The surface of transcription factor Adf-1 from Eumeta variegata that this antibody Fv covers is largely helical, with acidic side chains interspersed among basic and nonpolar ones. All structures and binding outcomes described here are computational estimates, and none has been measured.

Target sequence: MTDDLIELVRQRKVIYDSKCKDYKDHFMRNAAWEEIAEILEQPVNKCKDDWAKLRNAFASALKRRRNKKSGQAAAALVPWKYEESLSFLLPYMECRSTKQM

Starting Fv: VH: QVQLVQSGGGVVQPRRSLRLSCAASGFTSSNGQMHWVRQAPGKGLEWVAVIGPSPSSTYYADSVKGRFTVSRDNSKNTLYLQMNSLRAEDTSVYYCARGEPFPLPPYGFIEVMATWGQGTLVTVSS VL: QPVLTQPPSASGSPGQRVTISCSGSSSNIGGTYVNWYQQLPGTAPKLLIYSNNKRPSGVPDRFSGSKSGTSASLAISGLQSEDEAVYYCAAAKKRRALVTVFGGGTKLTVL

A model of the two together, with the target as the first chain:
């Protein structure tokens, strides 16, 4: 179920690729979400909400990985279950780099 | 040139185990889904298993659940199928196939089994 | 038993048009994309049609696909002797997007 959502989103770049200007409008993103929802047989808002939680959890996992590099012992950090599955997001997360840093 | 090179087949007795390998080379696209598909002699294709880019993303046909395990080693670009508790009905040519991205206008791509290995025969006989 | 239903055989004479049907359900073809594979004798399957009706590079335009409701069709026009093969439809399964289901295959004979 979660793995299926991740895979369907991975295949719809308009959802996560901000550099894809032909696919930035709300109509195209909504069409992609409606197709995902139809395939998963789930409400559109549930699919969007589940994805938002996954994306936020992935961002948190990346922060823990970066803090580990700053001196924390590697054996103390347990990898988050979906960290590898969501690694296709890495190029697009860096485009959202923090303005506070 | 892109290719999938298979190995590890053979003749085994029922209830024994065998591990199949499928080494990928020449691909320029990101790692995607990889599949095992089998074909019993004189029969059609039967989808067996898939593994996503992540090892946690695995699915199996009901006929092999609990007996077969698909895995991948992305550092070696190699796909594996561990087949335990083999039965006569598992006798087949086993193909590996790699999902490759094809355009899905207007907004993405679809992964399609576009590159196949040449098949490895597994014969289970007493 | 195969999840998708295809006729077990089809035939045609050179130059004719033949169609091969593929019948599924709302849980596969009806909500997902259909691919077609050609399997020549003694060889691995080859991708022929993807995403219902698209041809990969190198596939002649005499091969075409379509989908309507829970069914799909492969059409081969200008039939040639080298088209003699087994043809398989395939689709993803709803709710299990990584799962693929195949048709039983259609053996095409060129008369």
């Amino acid at each position: 179920m979660t793995d299926d959502l991740i895979e369907l989103v991975r295949q719809r770049k308009v959802i996560y690729d901000s550099k894809c200007k032909d696919y930035k409008d709300h109509f195209m993103r909504n069409a992609a979400w409606e197709e995902i929802a139809e395939i998963l047989e789930q409400p559109v808002n549930k699919c969007k909400d589940d994805w938002a939680k996954l994306r936020n959890a992935f961002a948190s996992a990346l922060k823990r990985r970066r803090n580990k590099k700053s001196g924390q012992a590697a054996a103390a950090l347990v990898p988050w279950k979906y960290e590898e599955s969501l690694s296709f997001l890495l190029p697009y997360m860096e485009c959202r780099s923090t303005k506070q840093m | 040139q892109v290719q999938l090179v298979q190995s590890g087949g053979g003749v085994v007795q029922p209830r024994r185990s065998l591990r199949l390998s499928c080494a990928a080379s020449g691909f320029t696209s990101s790692n995607g889904q990889m599949h095992w598909v089998r074909q019993a002699p004189g029969k059609g294709l039967e989808w067996v298993a898939v593994i996503g880019p992540s090892p946690s993303s695995t699915y199996y046909a009901d006929s092999v659940k609990g007996r077969f395990t698909v895995s991948r080693d992305n550092s070696k670009n190699t796909l594996y199928l561990q087949m335990n508790s083999l039965r006569a009905e598992d006798t087949s040519v086993y193909y590996c196939a790699r999902g490759e991205p094809f355009p899905l206008p207007p907004y993405g791509f679809i992964e399609v089994m576009a590159t196949w290995g040449q098949g490895t025969l597994v014969t289970v006989s007493s | 038993q195969p999840v998708l239903t295809q006729p077990p055989s089809a035939s045609g004479s050179p130059g004719q048009r033949v169609t091969i049907s593929c019948s599924g359900s709302s849980s596969n073809i009806g909500g997902t994309y259909v691919n077609w594979y050609q399997q020549l004798p003694g060889t691995a399957p080859k991708l022929l049609i993807y995403s219902n009706n698209k041809r990969p590079s190198g596939v002649p335009d005499r091969f075409s696909g379509s989908k309507s409701g829970t069914s799909a069709s492969l059409a081969i026009s200008g039939l040639q002797s080298e088209d003699e093969a087994v043809y398989y439809c395939a689709a993803a399964k709803k709710r299990r997007a990584l799962v693929t289901v195949f048709g039983g295959g259609t053996k095409l004979t060129v008369l």

Numbering is sequential along each chain, and residues outside the heavy and light chains belong to the target. At the outset, heavy-chain CDR-H3 lies along target residues Arg10 to Val14, while CDR-H2 reaches Asp3, Asp4, Glu84 and Ser85. The light-chain loops meet the target near its amino terminus and between Glu35 and Glu41. Each design is made from, and compared with, the best one so far, called the template.

## Design 1: heavy-chain S56T

Heavy-chain S56T leaves predicted affinity about the same, and the starting Fv remains the template. Serine and threonine at this CDR-H2 position both merely graze target Asp3, Lys81 and Ser85, so the added methyl group apparently finds little to do.

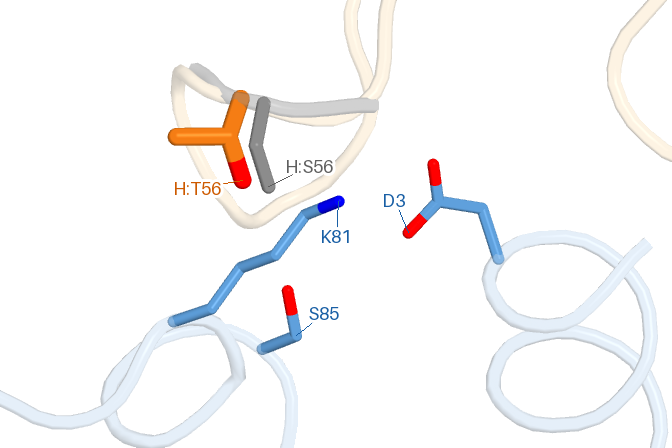
Heavy-chain S56T, with the old side chain in gray, the new one in orange and target Asp3, Lys81 and Ser85 in blue. Here and below, any dashes link polar atoms that lie close in one sampled model; the text counts only contacts that most of the models share.

## Design 2: heavy-chain E111N

Predicted binding is weaker with heavy-chain E111N. The CDR-H3 glutamate forms a salt bridge with target Arg10 but sits near the like charge of Glu7. Asparagine gives up the bridge and hydrogen-bonds to Glu7, while contacts shift elsewhere. The bridge seems to be worth more than relief from repulsion.

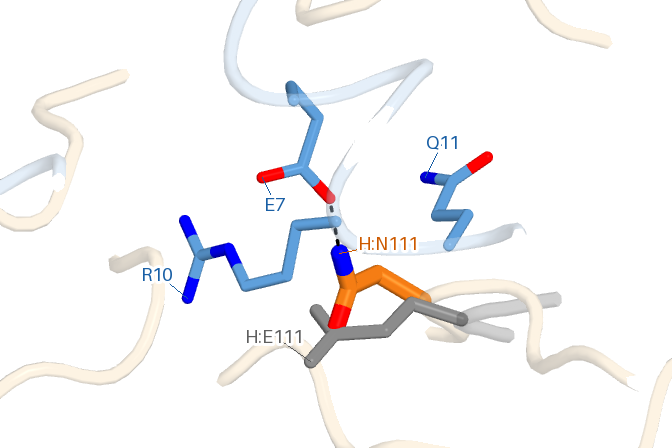
Heavy-chain E111N beside target Glu7, Arg10 and Gln11.

## Design 3: heavy-chain F109S

Heavy-chain F109S makes a far poorer predicted binder. In CDR-H3, the phenylalanine rests against target Arg10, Gln11 and Lys13, and its backbone hydrogen-bonds to that of Gln11. The serine variant cannot be placed reliably, which suggests that the ring helps seat the loop on these long side chains.

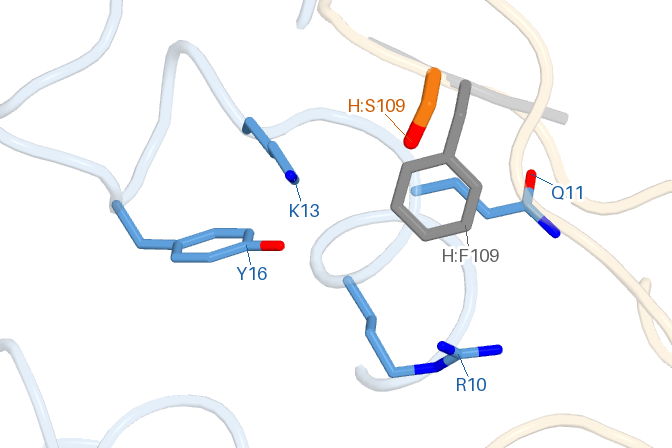
Heavy-chain F109S with target Arg10, Gln11, Lys13 and Tyr16.

## Design 4: heavy-chain E111L

With heavy-chain E111L, predicted affinity falls. Leucine only brushes target Glu7, Arg10 and Gln11, and heavy-chain Gln33 loses its hold on Glu7. A polar and a nonpolar replacement both forfeit the Arg10 salt bridge, pointing to the negative charge as the useful feature.

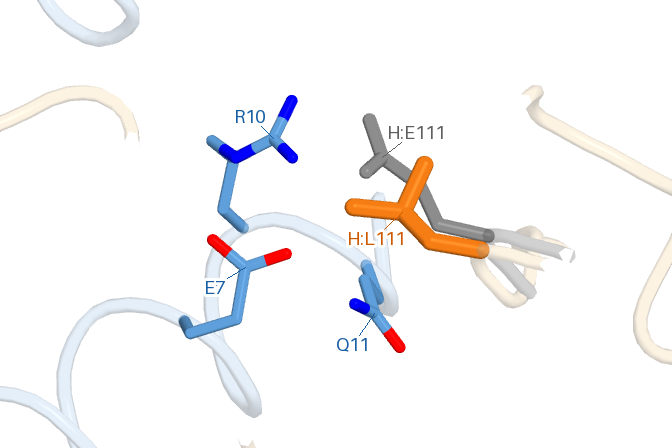
Heavy-chain E111L near target Glu7, Arg10 and Gln11.

## Design 5: light-chain Y33F

Light-chain Y33F is computed to be unfavorable. The CDR-L1 ring still lies against target Glu35, but without a hydroxyl it cannot donate a hydrogen bond to the carboxylate. That loss is the likeliest cause.

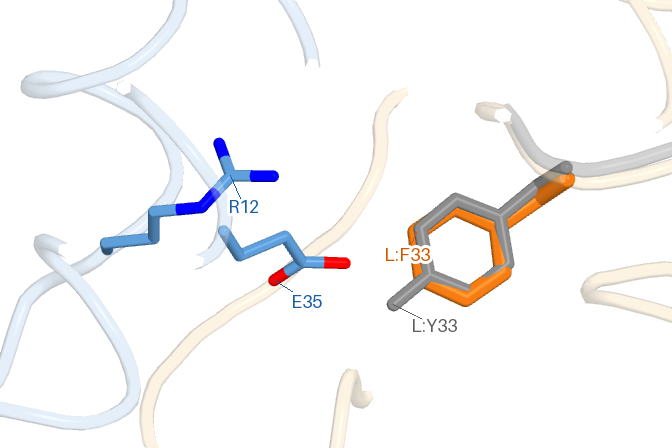
Light-chain Y33F with target Arg12 and Glu35.

## Design 6: heavy-chain I110F

The modelled interaction gets much weaker with heavy-chain I110F. The isoleucine hardly reaches target Gln11, and the mutant has no dependable binding geometry, so direct contacts do not explain the result. A larger ring might disturb the shape of CDR-H3.

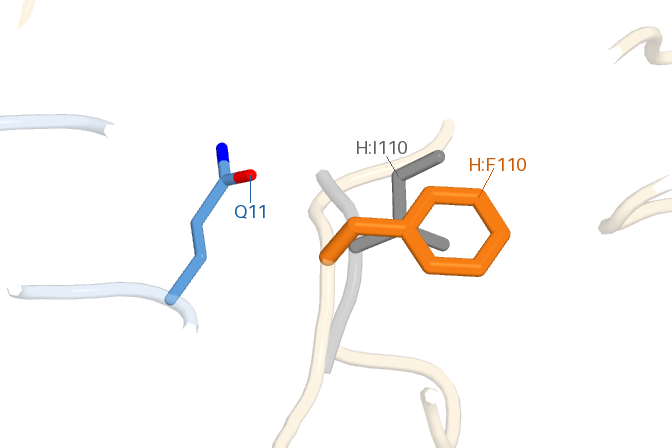
Heavy-chain I110F beside target Gln11.

## Design 7: heavy-chain Y107F

Predicted affinity rises with heavy-chain Y107F, and this design becomes the template. The CDR-H3 residue loses its hydrogen bond to target Glu35 but keeps its packing against Arg12, Val14 and Ala32 and its backbone bonds with Lys13 and Val14. The ring now also contacts Ala31 and Glu35, and heavy-chain Glu111 gains a backbone hydrogen bond to target Gln11. Fuller packing in this partly nonpolar patch plausibly outweighs the missing hydroxyl.

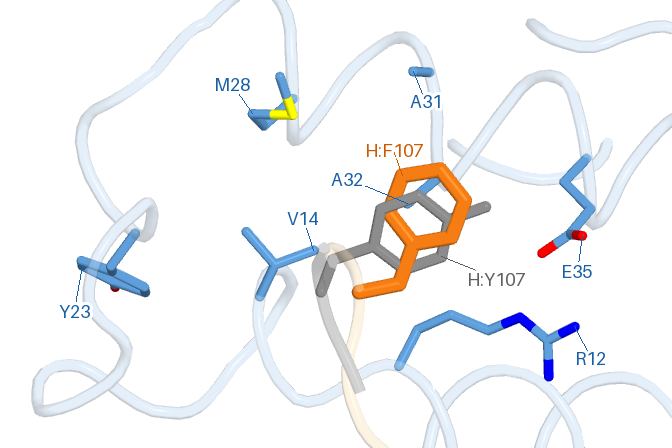
Heavy-chain Y107F among target Arg12, Val14, Ala31, Ala32 and Glu35.

## Design 8: heavy-chain S56E

Heavy-chain S56E sharply weakens predicted binding. Like serine, glutamate only skims target Asp3 and Lys81. Some contacts appear elsewhere, while the backbone bond from heavy-chain Glu111 to target Gln11 disappears. These shifts hardly account for so large a drop, though added negative charge near an acidic surface may contribute.

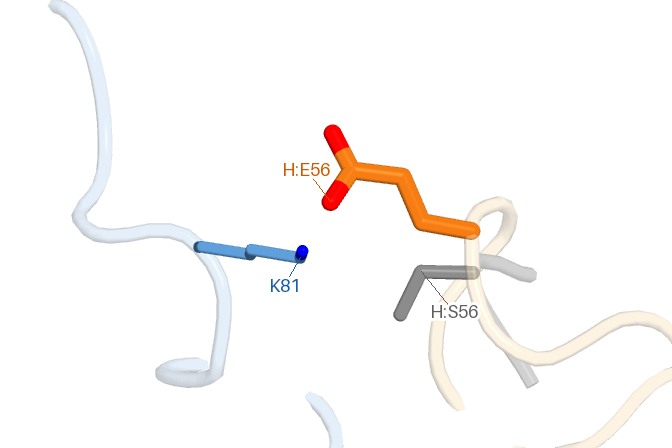
Heavy-chain S56E near target Lys81.

## Design 9: light-chain R95H

Light-chain R95H is computed to be highly unfavorable. In the template, this CDR-L3 arginine pairs its backbone with that of target Ile39 and meets Glu41 through packing and a salt bridge. Histidine yields no trustworthy model of the complex. Being shorter and mostly neutral, it probably suits this acidic edge less well.

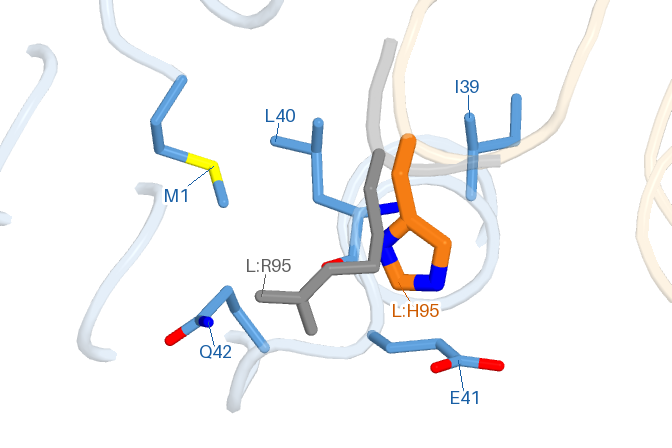
Light-chain R95H with target Met1, Ile39, Leu40, Glu41 and Gln42.

## Design 10: heavy-chain P106I

Heavy-chain P106I gives a poorer predicted binder. Proline leans on target Met28, whereas isoleucine contacts Arg12 and Ala32 instead. Heavy-chain Glu111 also loses its backbone bond to target Gln11, hinting that the rigid proline helps shape CDR-H3.

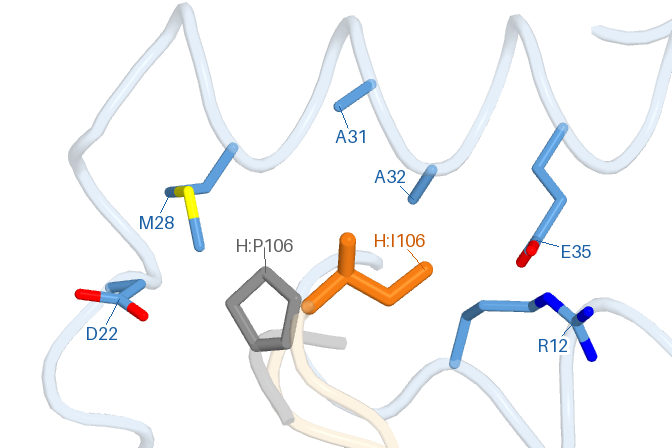
Heavy-chain P106I with target Arg12, Met28 and Ala32.

## Design 11: heavy-chain S57T

Predicted binding is stronger with heavy-chain S57T, which joins Y107F in the template. The CDR-H2 serine only packs against target Asp3 in the preceding template; threonine keeps that contact and restores a hydrogen bond seen in the starting Fv. Packing on target Asp4 passes from light-chain Ala97 to heavy-chain Tyr59. The branched side chain may hold its hydroxyl more steadily toward Asp3.

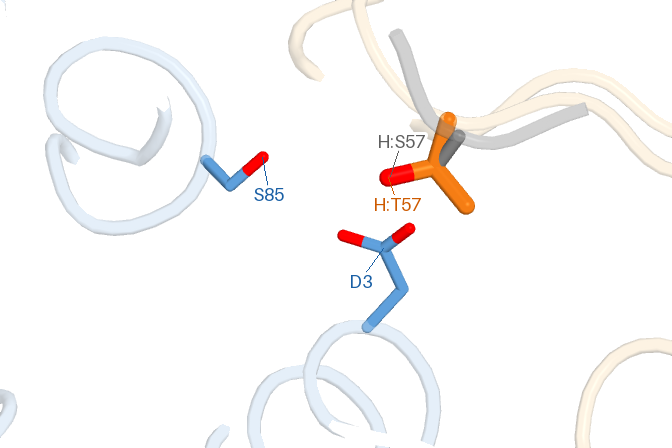
Heavy-chain S57T beside target Asp3 and Ser85.

## Design 12: heavy-chain G108L

Predicted affinity falls steeply with heavy-chain G108L. Glycine makes only glancing contact with target Gln11 and Lys13, and the position of the leucine variant is uncertain. Since both neighboring residues bond to the target backbone, the loop may need glycine's small size or conformational freedom here.

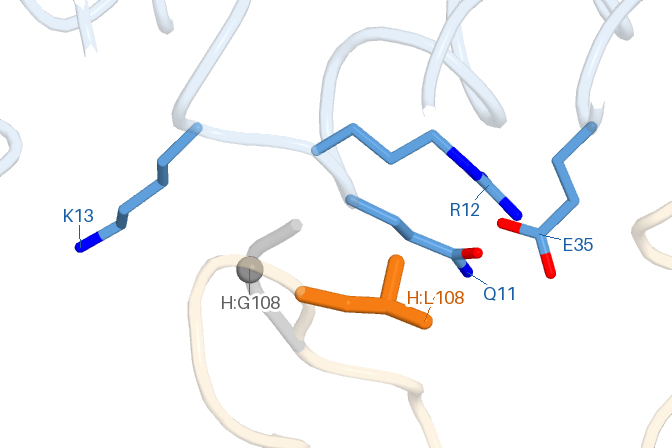
Heavy-chain G108L with target Gln11, Arg12, Lys13 and Glu35.

## Design 13: light-chain Y33N

Light-chain Y33N makes the modelled interaction far weaker. Asparagine keeps neither the hydrogen bond nor the packing with target Glu35 and finds no other lasting contact. Although polar, it is presumably too short to stand in for tyrosine.

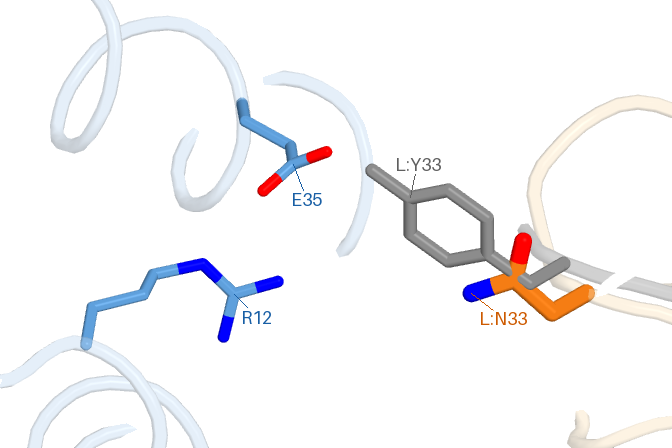
Light-chain Y33N near target Arg12 and Glu35.

## Design 14: light-chain Y33F

On the current template, light-chain Y33F again lowers predicted affinity. Packing on target Glu35 survives and the hydrogen bond does not. The penalty is milder than with asparagine, suggesting that ring and hydroxyl each contribute.

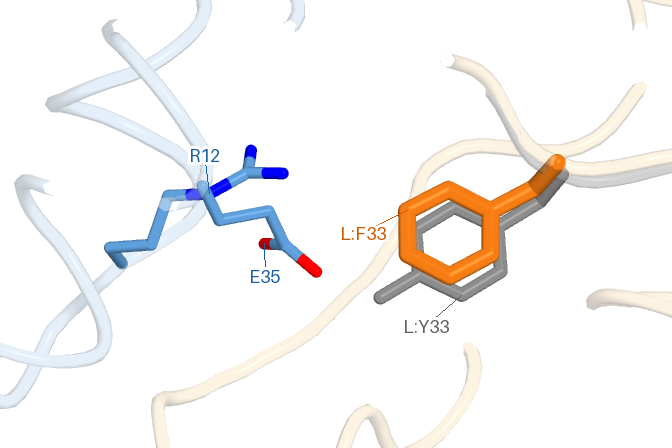
Light-chain Y33F beside target Arg12 and Glu35.

## Design 15: light-chain R95H

Repeated on this template, light-chain R95H remains a much poorer predicted binder. Histidine retains the backbone bond with target Ile39 and adds hydrogen bonds to Glu41 and the Leu40 backbone, but loses arginine's contact with Met1. The contacts do not explain the size of the drop, especially as arginine has no salt bridge in this template. Its reach and overall charge may still matter.

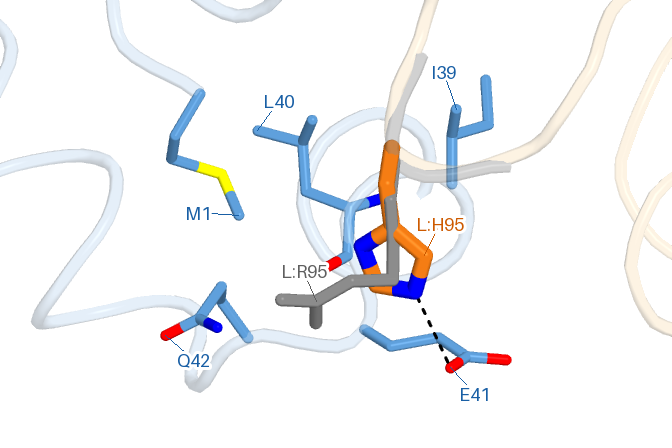
Light-chain R95H among target Met1, Ile39, Leu40 and Glu41.

## Design 16: heavy-chain F109T

Predicted binding is much weaker with heavy-chain F109T. Threonine preserves the backbone bond with target Gln11 but loses the packing against Arg10, Gln11 and Lys13. Together with the serine variant, this implies that a small polar side chain cannot replace the broad face of the ring.

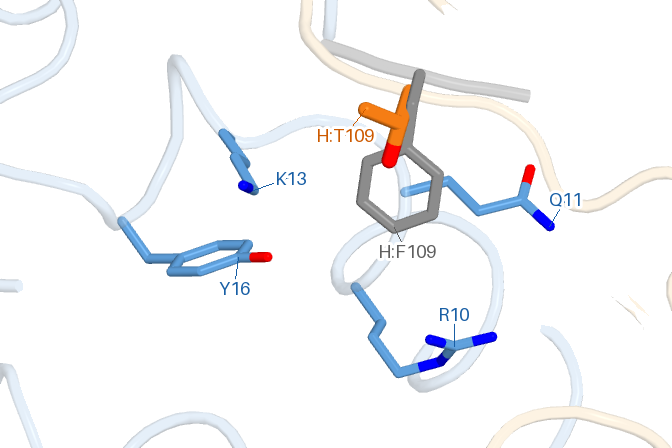
Heavy-chain F109T with target Arg10, Gln11, Lys13 and Tyr16.

## Design 17: heavy-chain P106K

Heavy-chain P106K is computed to be unfavorable. Lysine still touches target Met28, yet heavy-chain Glu111 loses its backbone bond and packing with target Gln11. Isoleucine costs the same bond, so proline's value probably lies more in loop geometry than in the Met28 contact alone.

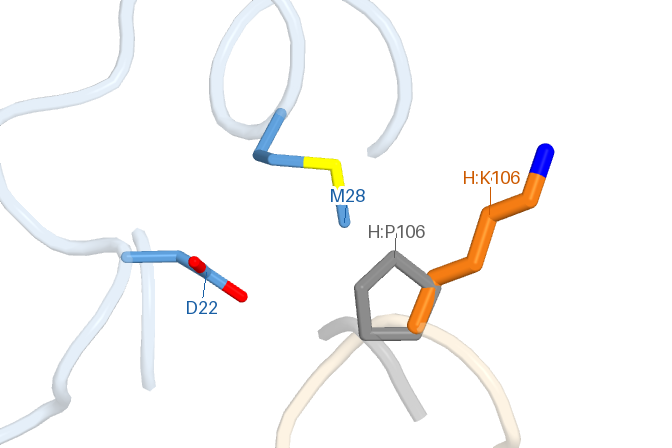
Heavy-chain P106K near target Asp22 and Met28.

## What the target favors

The best design overall carries heavy-chain S57T/Y107F. It is a better predicted binder than the starting Fv, and its interface is modelled with moderate confidence.

Final Fv: VH: QVQLVQSGGGVVQPRRSLRLSCAASGFTSSNGQMHWVRQAPGKGLEWVAVIGPSPSTTYYADSVKGRFTVSRDNSKNTLYLQMNSLRAEDTSVYYCARGEPFPLPPFGFIEVMATWGQGTLVTVSS VL: QPVLTQPPSASGSPGQRVTISCSGSSSNIGGTYVNWYQQLPGTAPKLLIYSNNKRPSGVPDRFSGSKSGTSASLAISGLQSEDEAVYYCAAAKKRRALVTVFGGGTKLTVL

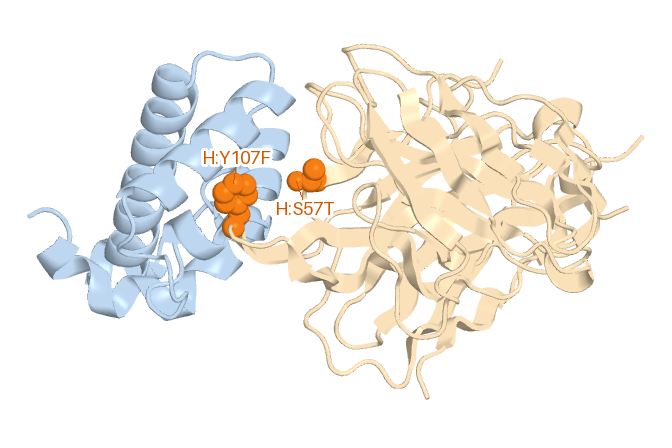
The whole final complex, with the target in pale blue, the binder in pale orange and the heavy-chain S57T/Y107F side chains as orange spheres.

The predictions favor a CDR-H3 that pairs its backbone with target Gln11, Lys13 and Val14 and lays aromatic rings alongside: heavy-chain Phe107 against the patch around target Val14, Ala31 and Ala32, and heavy-chain Phe109 across target Arg10 to Lys13. They also favor keeping heavy-chain Glu111 opposite target Arg10, along with heavy-chain Pro106, Gly108 and Ile110, which probably shape the loop.

Around this center, the target's acidic residues are best matched by heavy-chain Thr57 at Asp3, light-chain Tyr33 at Glu35 and light-chain Arg95 near Glu41. Hydroxyls need judging site by site, since the models prefer to keep the one at light-chain position 33 and drop the one at heavy-chain position 107, although both initially bond to target Glu35. The predictions disfavor added bulk at heavy-chain positions 108 and 110, small polar replacements for heavy-chain Phe109 or light-chain Tyr33, glutamate at heavy-chain position 56 and histidine at light-chain position 95.